The target is a DUF4397 domain-containing protein from Bacteroidota.

Target sequence: MKKILYLVAVATVLLSACKKQALVENTVYEKVAPGDPKYAYVKILNVTPSSPTVNFFIDGTKFSAGLSSLGVENAGYNYATATSLFPDLGYAITSPGSHKLTAKIIASATADAGLEVFNSQITPQAGKYYTIFTTGQYNTTAKQIPSSLVVEDIKPALDTSKVFLRVINVYNGGPNIDLIKGDLPTGPKIVSNVAYGTSSAWAEVPSPGSGVAPSVKYLLYNTTSGGAVIAGTLTLSLSKGRAYTLYLKGVAGNSAFLPTVTAYTTFY

Starting nanobody, numbered sequentially along the chain: EVQLVESGGGQVETGGSLRLSCQASGSIARLDYLAWFRQRPGKEREFVATILRVANLITYGSSVKGRFTISRDNAKSTVYLQMNSLKPEDTAVYYCYAERGSDTSWGQGTQVTVSS

Folding the sequences together gives this model.
């Protein structure tokens, strides 16, 4: 009786540990083979100036449960560059079809904790990839994130020899923009005339050779006003075989939200 | 929690050079977003330079373009600001700023004074 109980207890613990460890260590972004066509793939960015720190929910279930690059779950998502993107790497999955995407202020907030401040209907399709930006400026009276942008991320024809850039304009009240290679307004246009709330197509840019990726200069340029540089000179060191999204955020005419260029890797 | 320790400030003549350093404390070898800001006498704090871990994206403010260079040393958890061709208008308190995940940190600032 005691020997049988010990054997059963040991076997149960070992089986539970193996299954739990495998299931727990396979986070949401790693539970499924990459590109499994039965799922939809989503990234979310909080790019709303003055937004409180929020978490994102799909159909009332917390969706933004991904780990940071340090292996720690982020407390929430806000306008700051390092804390705007979920997930940090790759995409999170959801079932295809109609869903309600919501954002709620984090429980630890000093004001309006748990308040739903964003609600959007989304219909992601099986085997497709999406980036969703919260946009506009936080309405402190209505306590709402006013808008969003949904971008379908169509993978360019990547291989180890190619690099791609695109530009997304989420600069509130700002002009249409060009991306220019180099540090002169007369340089080659990589993409042109990107309006607020839109994404450019993918543009192939020079791929680095082997070794350390070189630094390359770019400008974001006001398409319509005779050549004003919007956010200063950009320098990028791009890894071959990747696609990067540059996005311009801020509020025109508001020194609290200067035009700011930042980036995320869209495809590896 | 990231602690930032700045060094390299001081007094220099017009046309001179200084190198500012900002070392992150603790076990942190990677910083997601690094920046230098400055506050000139009687002015609002303004952006000087940033470096983002993704694509090593570097951006400069228009007033320092071509004169200042931001860089990082990941092994030392340190960010640098090389300031060349200094002008009296560059006289300011220079602040290091870093983001790592949800943590944000400011240095206490270092004074740079450029004499005529």
């Amino acid at each position: 009786m005691k020997k049988i109980l010990y054997l059963v207890a040991v076997a149960t613990v070992l089986l539970s540990a193996c299954k739990k460890q495998a299931l727990v260590e396979n986070t949401v972004y790693e539970k499924v083979a990459p590109g499994d066509p039965k799922y939809a793939y989503v990234k979310i960015l909080n790019v709303t100036p003055s937004s409180p720190t929020v978490n994102f929910f799909i159909d009332g279930t917390k969706f933004s449960a991904g780990l940071s690059s340090l292996g720690v779950e982020n407390a929430g998502y806000n306008y700051a560059t390092a804390t705007s993107l979920f997930p940090d790497l790759g995409y999170a999955i959801t079932s295809p079809g109609s869903h309600k995407l919501t954002a709620k202020i984090i429980a630890s907030a000093t004001a309006d904790a748990g308040l739903e401040v964003f609600n959007s209907q989304i219909t992601p399709q099986a085997g497709k990839y999406y980036t969703i930006f919260t946009t506009g400026q936080y309405n402190t009276t209505a306590k709402q994130i006013p808008s969003s942008l949904v971008v379908e991320d169509i993978k360019p024809a990547l291989d180890t020899s190619k690099v791609f850039l695109r530009v997304i304009n989420v600069y509130n009240g700002g002009p249409n923009i060009d991306l220019i290679k180099g540090d002169l307004p007369t340089g080659p246009k990589i993409v042109s005339n990107v309006a607020y709330g839109t994404s450019s197509a993918w543009a192939e840019v020079p791929s680095p050779g082997s070794g350390v990726a070189p630094s390359v200069k770019y400008l974001l340029y006001n398409t319509t006003s005779g050549g004003a540089v919007i956010a200063g000179t950009l320098t990028l060191s791009l890894s071959k075989g990747r696609a990067y999204t540059l996005y311009l955020k801020g509020v025109a005419g508001n020194s609290a939200f200067l035009p700011t260029v930042t980036a995320y890797t869209t495809f590896y | 929690e990231v602690q930032l320790v700045e060094s390299g400030g001081g007094q220099v003549e017009t046309g001179g050079s200084l190198r500012l350093s900002c070392q992150a404390s603790g076990s942190i070898a990677r910083l997601d977003y690094l920046a230098w800001f400055r506050q000139r006498p009687g002015k609002e704090r303004e952006f000087v330079a940033t470096i983002l871990r993704v694509a090593n994206l570097i951006t400069y403010g228009s007033s320092v373009k071509g004169r200042f260079t931001i860089s990082r040393d990941n092994a030392k958890s340190t960010v640098y600001l090389q300031m060349n061709s200094l002008k009296p208008e560059d006289t300011a308190v220079y602040y290091c700023y870093a983001e790592r995940g949800s943590d944000t940190s400011w240095g206490q600032g270092t004074q740079v004074t450029v004499s005529s």

All structures and binding effects described here are computed predictions, not experimental measurements.

## Variant 1: L52T+L57F+T59M

In the binder's CDR2, L52 packs against target T262 and A263, L57 lies against target L234, L236, V261 and T262, and T59 grazes target A231, T233 and L234. The three mutations are predicted to weaken affinity greatly, and the starting design remains the running best. No reliable pose emerges. Threonine may cover too little surface, or phenylalanine may crowd the target's strands.

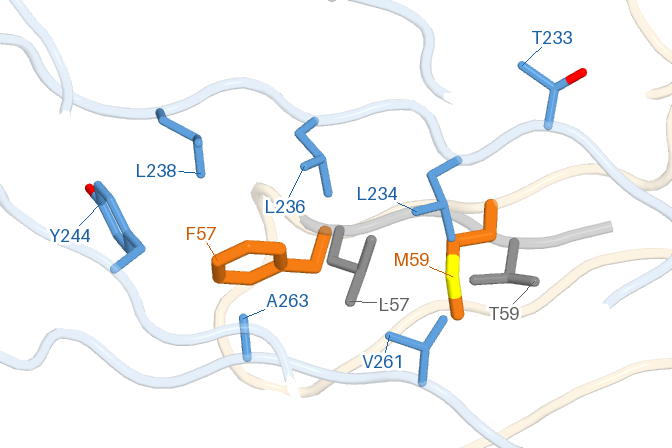
L57F and T59M near target L234, L236 and V261, with old side chains gray, new ones orange and target residues blue, as in all close-ups. Each close-up shows one of several predicted models, with close polar atoms joined by dashes; only those that persist from model to model count as bonds in the text.

## Variant 2: L57F+E99S+G101W

The L57 mutation is now paired with two in CDR3, where E99 hydrogen-bonds to the backbone of target A82 and G101 brushes target A82 and T83. Against the running best, this variant loses on predicted affinity. Its placement is uncertain. Serine may be too short to keep the hydrogen bond, and either aromatic ring could be hard to accommodate.

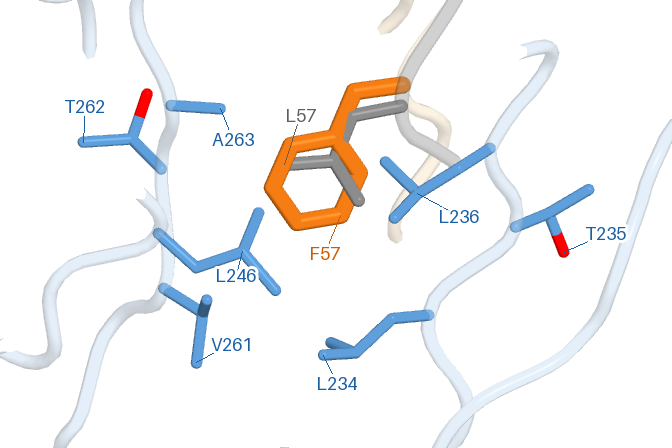
L57F beside target L234, L236, V261 and T262.

## Variant 3: A29S+S102P

A29 in CDR1 has no stable target contact, and S102 in CDR3 only skims target T83. With A29S+S102P in place, the target is predicted to be engaged better, and this variant becomes the running best. S29 stays clear of the target, while P102 lightly touches target G76. These contacts do not explain the gain; proline may stiffen CDR3, but neither mutation is tested alone.

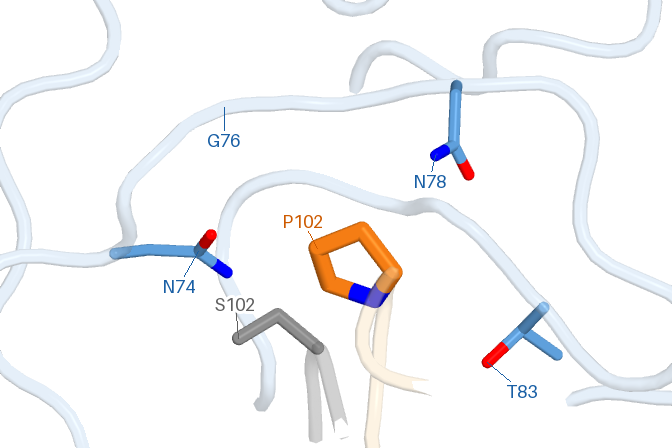
S102P near target N74, G76 and T83.

## Variant 4: L52M+V54I+A55T

Besides L52, this variant changes CDR2 residues V54, which rests on target Y244, A263 and Y264, and A55, which meets target Y244 and forms a backbone hydrogen bond with target S237. As a variant of the running best, it is predicted to be a much weaker binder. No dependable pose is found. Both V54I and A55T add bulk near target Y244, where room may be limited.

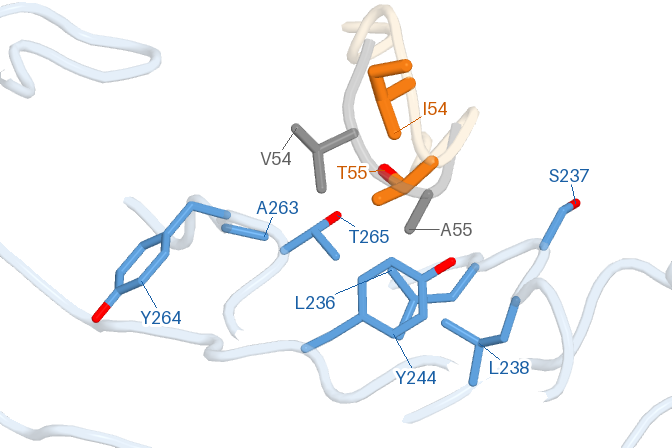
V54I and A55T overlaid on the earlier pose, near target S237, Y244 and Y264.

## Variant 5: L52N+T59I+E99K

In the running best, L52 contacts target T262 and A263, T59 leans on target L234, and E99 hydrogen-bonds to target T81. In this variant, the modelled interaction is greatly weakened. The binder has no well-defined position. Asparagine makes a nonpolar contact polar, and lysine cannot accept a hydrogen bond as glutamate does, so either could contribute.

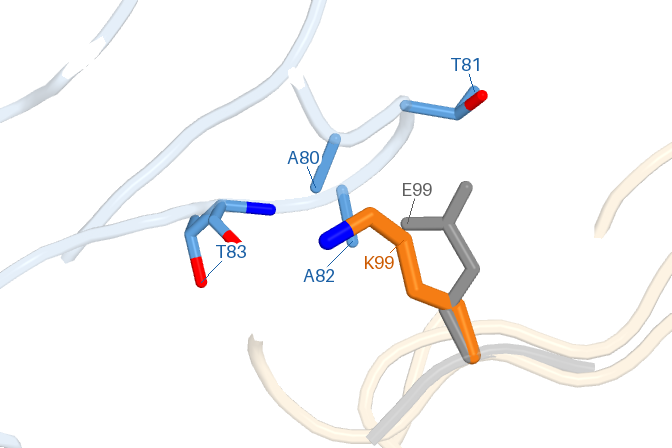
E99K overlaid on the earlier pose, near target T81, A82 and T83.

## Variant 6: Y33R+R100H

Y33 in CDR1 sits against target T81 and A82, while R100 in CDR3 has no persistent contact in the running best. Together the mutations leave predicted affinity about as it is, and neither is carried forward. R33 makes no lasting contact, but H100 reaches target L70. The two changes may offset each other, or both contacts may matter little.

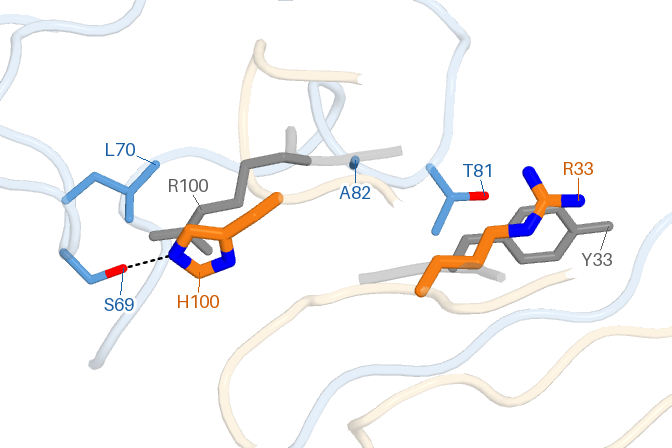
Y33R and R100H near target L70, T81 and A82.

## Variant 7: L52M+I58L

L52 lies on target T262 and A263, and I58 in CDR2 pairs its backbone with target T235. Against the running best, this variant loses heavily on predicted affinity. M52 contacts target T81 and T262 but not A263, while L58 keeps the backbone bond and adds packing on target T235. The lost A263 contact may matter, as may leucine's lower preference for an extended backbone.

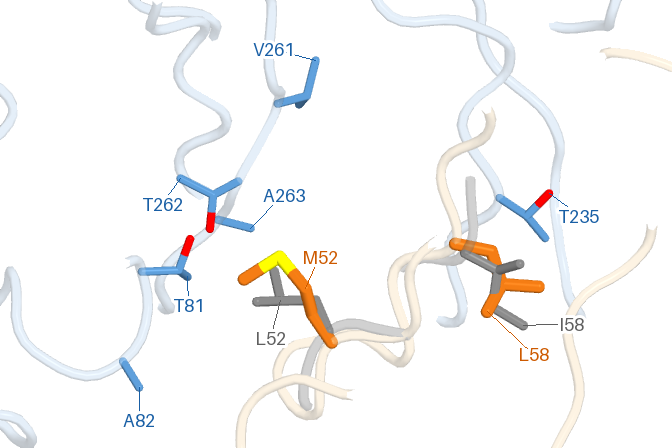
L52M and I58L among target T81, T235, T262 and A263.

## Variant 8: Y33F+L57R+E99Q

Y33 contacts target T81 and A82, L57 covers the patch around target L234 and L236, and E99 bonds to target T81. With these mutations in place, predicted engagement is far worse than for the running best. No pose can be assigned with confidence. L57R is the most drastic change and a plausible cause, since it brings a charge to a largely hydrophobic surface.

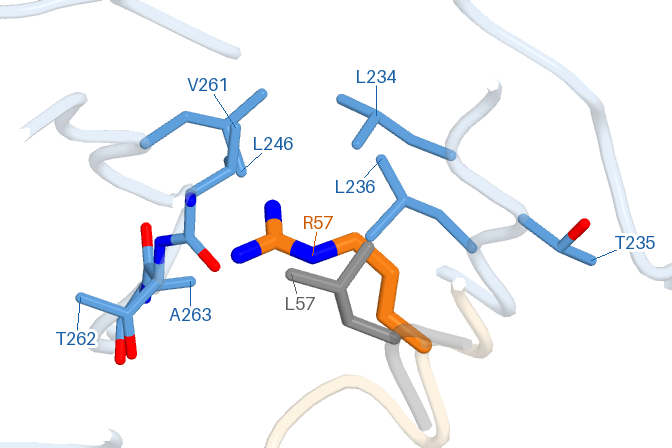
L57R overlaid on the earlier pose, near target L234, L236 and V261.

## Variant 9: Y33E+L57M+P102R

Y33 and L57 hold the same contacts, and P102 just reaches target G76. This variant is predicted to be a weaker binder than the running best. E33 only grazes target T81. M57 keeps leucine's partners and adds target L246, while R102 meets target N74, Y77 and T83 and hydrogen-bonds to the target G76 backbone. Binder L52, however, loses target A263. The added contacts may not make up for a shifted CDR2 or a more flexible CDR3.

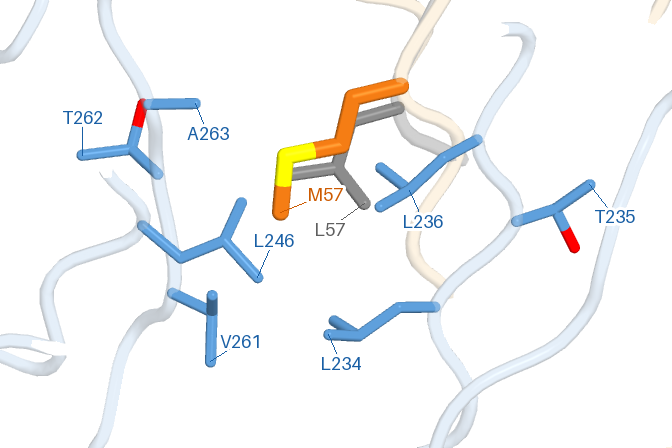
L57M among target L234, L236, L246 and V261.

## Variant 10: R30L+I58V

R30 in CDR1 makes no stable contact, and I58 supplies the backbone bond to target T235. In this variant, the predicted interaction is weakened. L30 stays off the target and V58 retains the bond, but binder L57 no longer packs against target V261. The smaller side chain at 58 may subtly alter how its neighbor is seated.

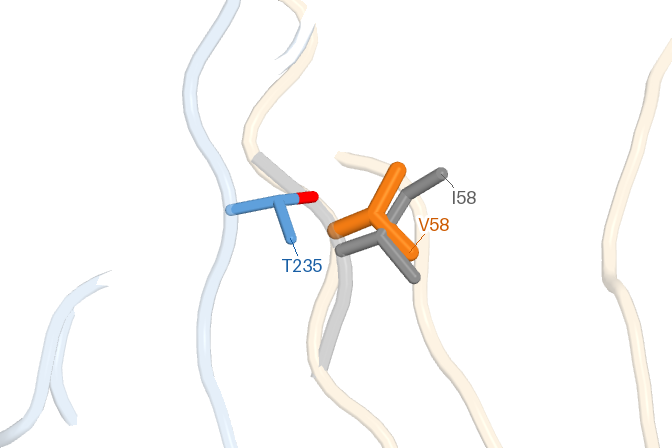
I58V beside target T235.

## Variant 11: D32P+Y33F+Y97D

In CDR1, D32 skims target T83 and Y33 rests on target T81 and A82; in CDR3, Y97 brushes target T81. The combination lowers predicted affinity. F33 preserves the tyrosine's packing, P32 lightly touches target S69 and A82, and D97 has no stable contact. With so little changed at the interface, the cost may lie in the binder's own loop structure.

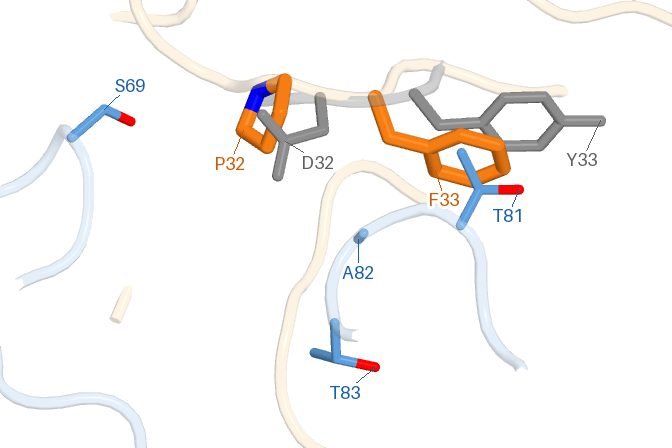
D32P and Y33F near target S69, T81, A82 and T83.

## Variant 12: Y33S+L57Q

Y33 lies against target T81 and A82, and L57 against target L234, L236, V261 and T262. Against the running best, this variant loses by a wide margin on predicted affinity. S33 only grazes target A82. Q57 hydrogen-bonds to the target V261 backbone but packs against L236 alone. Binder R30 gains target L70, while binder L52 loses target A263. A new hydrogen bond appears to be a poor substitute for broad hydrophobic coverage.

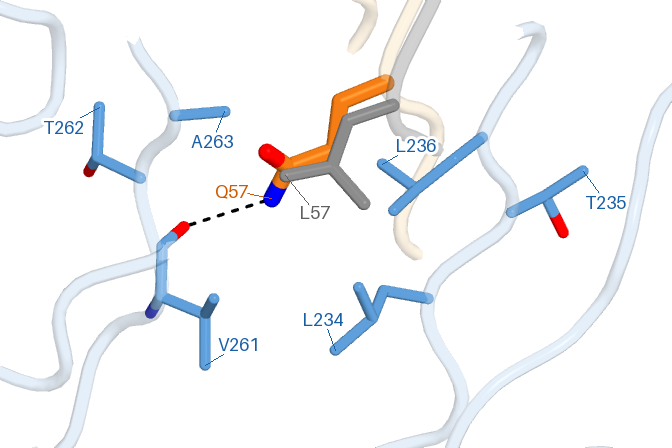
L57Q near target L234, L236 and V261.

## Variant 13: R30L+P102K

R30 has no steady partner, and P102 is in marginal contact with target G76. With R30L+P102K in place, the target is predicted to be engaged about as well as by the running best, which is retained. L30 remains unengaged. K102 packs against target N74 and Y77, hydrogen-bonds to the target L85 backbone and forms a salt bridge with target D88. Desolvation or the loss of proline's rigidity may cancel these gains. The tie also suggests, without isolating it, that I58V is the costly mutation in variant 10.

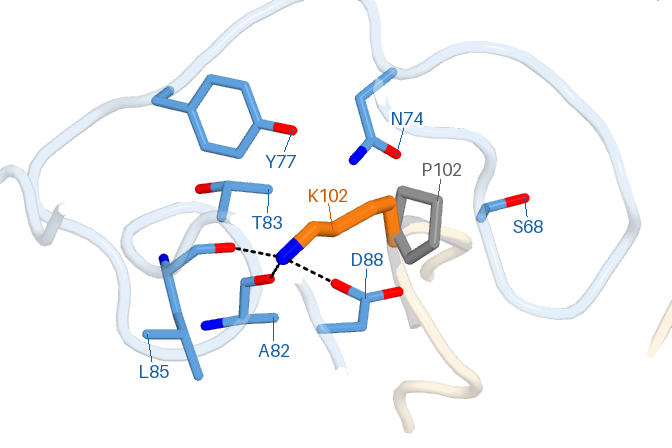
P102K near target N74, Y77, L85 and D88, with the old binder overlaid on the new pose.

## Variant 14: R30G+Y33R+D103S

Of these three residues, only Y33 has stable contacts, with target T81 and A82; R30 and the CDR3 residue D103 have none. This variant is predicted to be a stronger binder and becomes the running best. None of the new residues touches the target consistently, so direct contacts do not explain the gain, and an effect on loop shape is possible. Y33R also appears in the tied variant 6, and no single mutation can be credited.

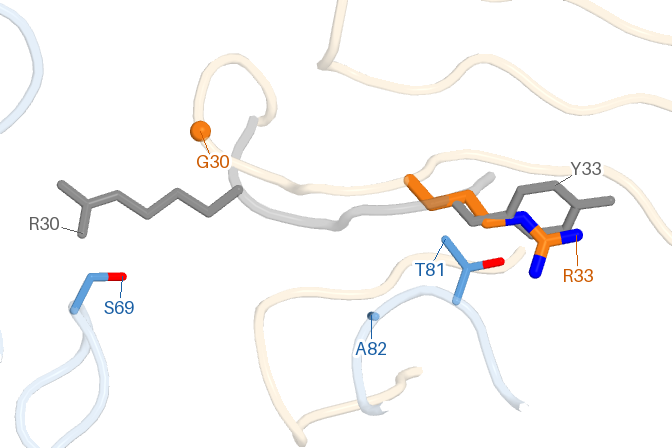
R30G and Y33R near target S69, T81 and A82.

## Variant 15: L57N+E99M+G101Q

L57 now packs against target L234, L236 and T262, E99 bonds to the target A82 backbone, and G101 skims target L70, A82 and T83. In this variant, the computed interaction is greatly weakened. No reliable pose results. Asparagine probably suits the hydrophobic patch poorly, as arginine and glutamine seem to, and methionine gives up the glutamate's hydrogen bond.

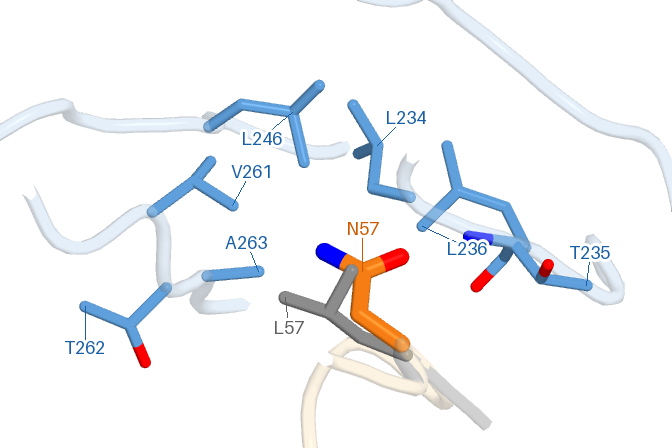
L57N overlaid on the earlier pose, near target L234, L236 and T262.

## Variant 16: V54I+I58L

V54 sits against target Y244, A263 and Y264, and I58 pairs with the target T235 backbone. These two conservative mutations are predicted to weaken affinity sharply. The pose is uncertain. Each also occurs in an earlier variant with a large predicted loss, which suggests that CDR2 needs a precise shape as well as hydrophobicity, although their effects cannot be separated.

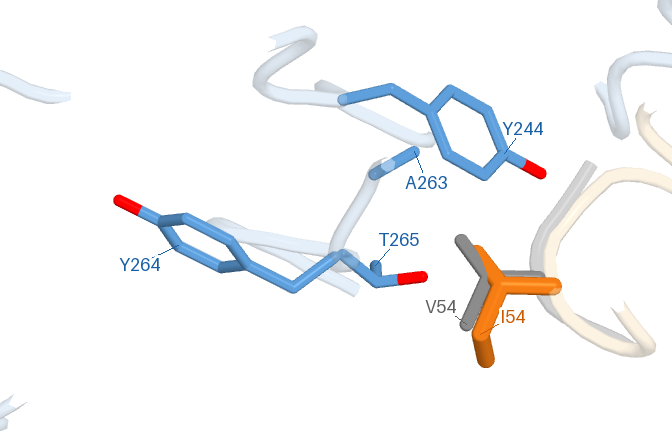
V54I near target Y244, A263 and Y264.

## Variant 17: A55T+I58V+G101T

A55 and I58 form backbone bonds to target S237 and T235, respectively, and G101 lies lightly against target L70, A82 and T83. Against the running best, this variant loses heavily on predicted affinity. It has no convincing pose. Branched threonine could crowd either the target Y244 contact or the CDR3 loop, and I58V may add to the cost.

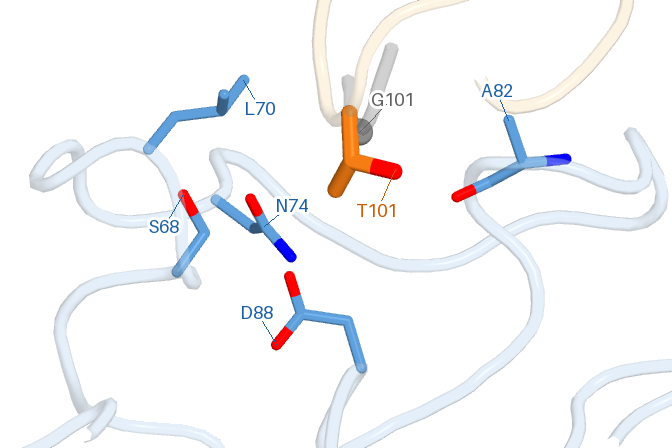
G101T overlaid on the earlier pose, near target L70, N74 and A82.

## What the predictions favor

The best design overall is variant 14, which carries A29S+R30G+Y33R+S102P+D103S. It is predicted to bind far better than the starting design, with a confidently modelled interface.

Final sequence: EVQLVESGGGQVETGGSLRLSCQASGSISGLDRLAWFRQRPGKEREFVATILRVANLITYGSSVKGRFTISRDNAKSTVYLQMNSLKPEDTAVYYCYAERGPSTSWGQGTQVTVSS

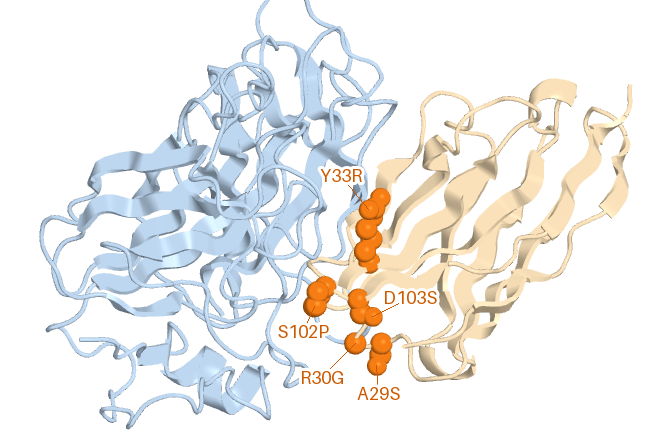
The final complex, with the target pale blue, the binder pale orange and side chains that differ from the start as orange spheres.

The predictions favor an intact CDR2 laid against the target's strands. Binder L57 covers target L234, L236 and T262, L52 meets target A263, and V54 fits against target Y244, A263 and Y264. These positions appear to need aliphatic side chains of just these shapes. A small A55 and a branched I58 accompany the backbone bonds to target S237 and T235, with binder T59 on target L234 and framework K65 on target G232.

On the target's loops, the predictions favor a hydrogen-bond acceptor at binder position 99, where glutamate meets the target A82 backbone, and glycine at 101. Binder R100 and P102 add packing on target L70 and N74.

The main things to avoid are polar, charged or aromatic residues at 57 and even conservative changes elsewhere in CDR2. Every variant that alters this loop is predicted to bind less well, though always with several mutations at once. Extra contacts from basic residues at 102 bring no net predicted gain in the combinations tried. Both improvements come from combined mutations at the edges of the interface, in CDR1 and CDR3, that leave CDR2 unchanged.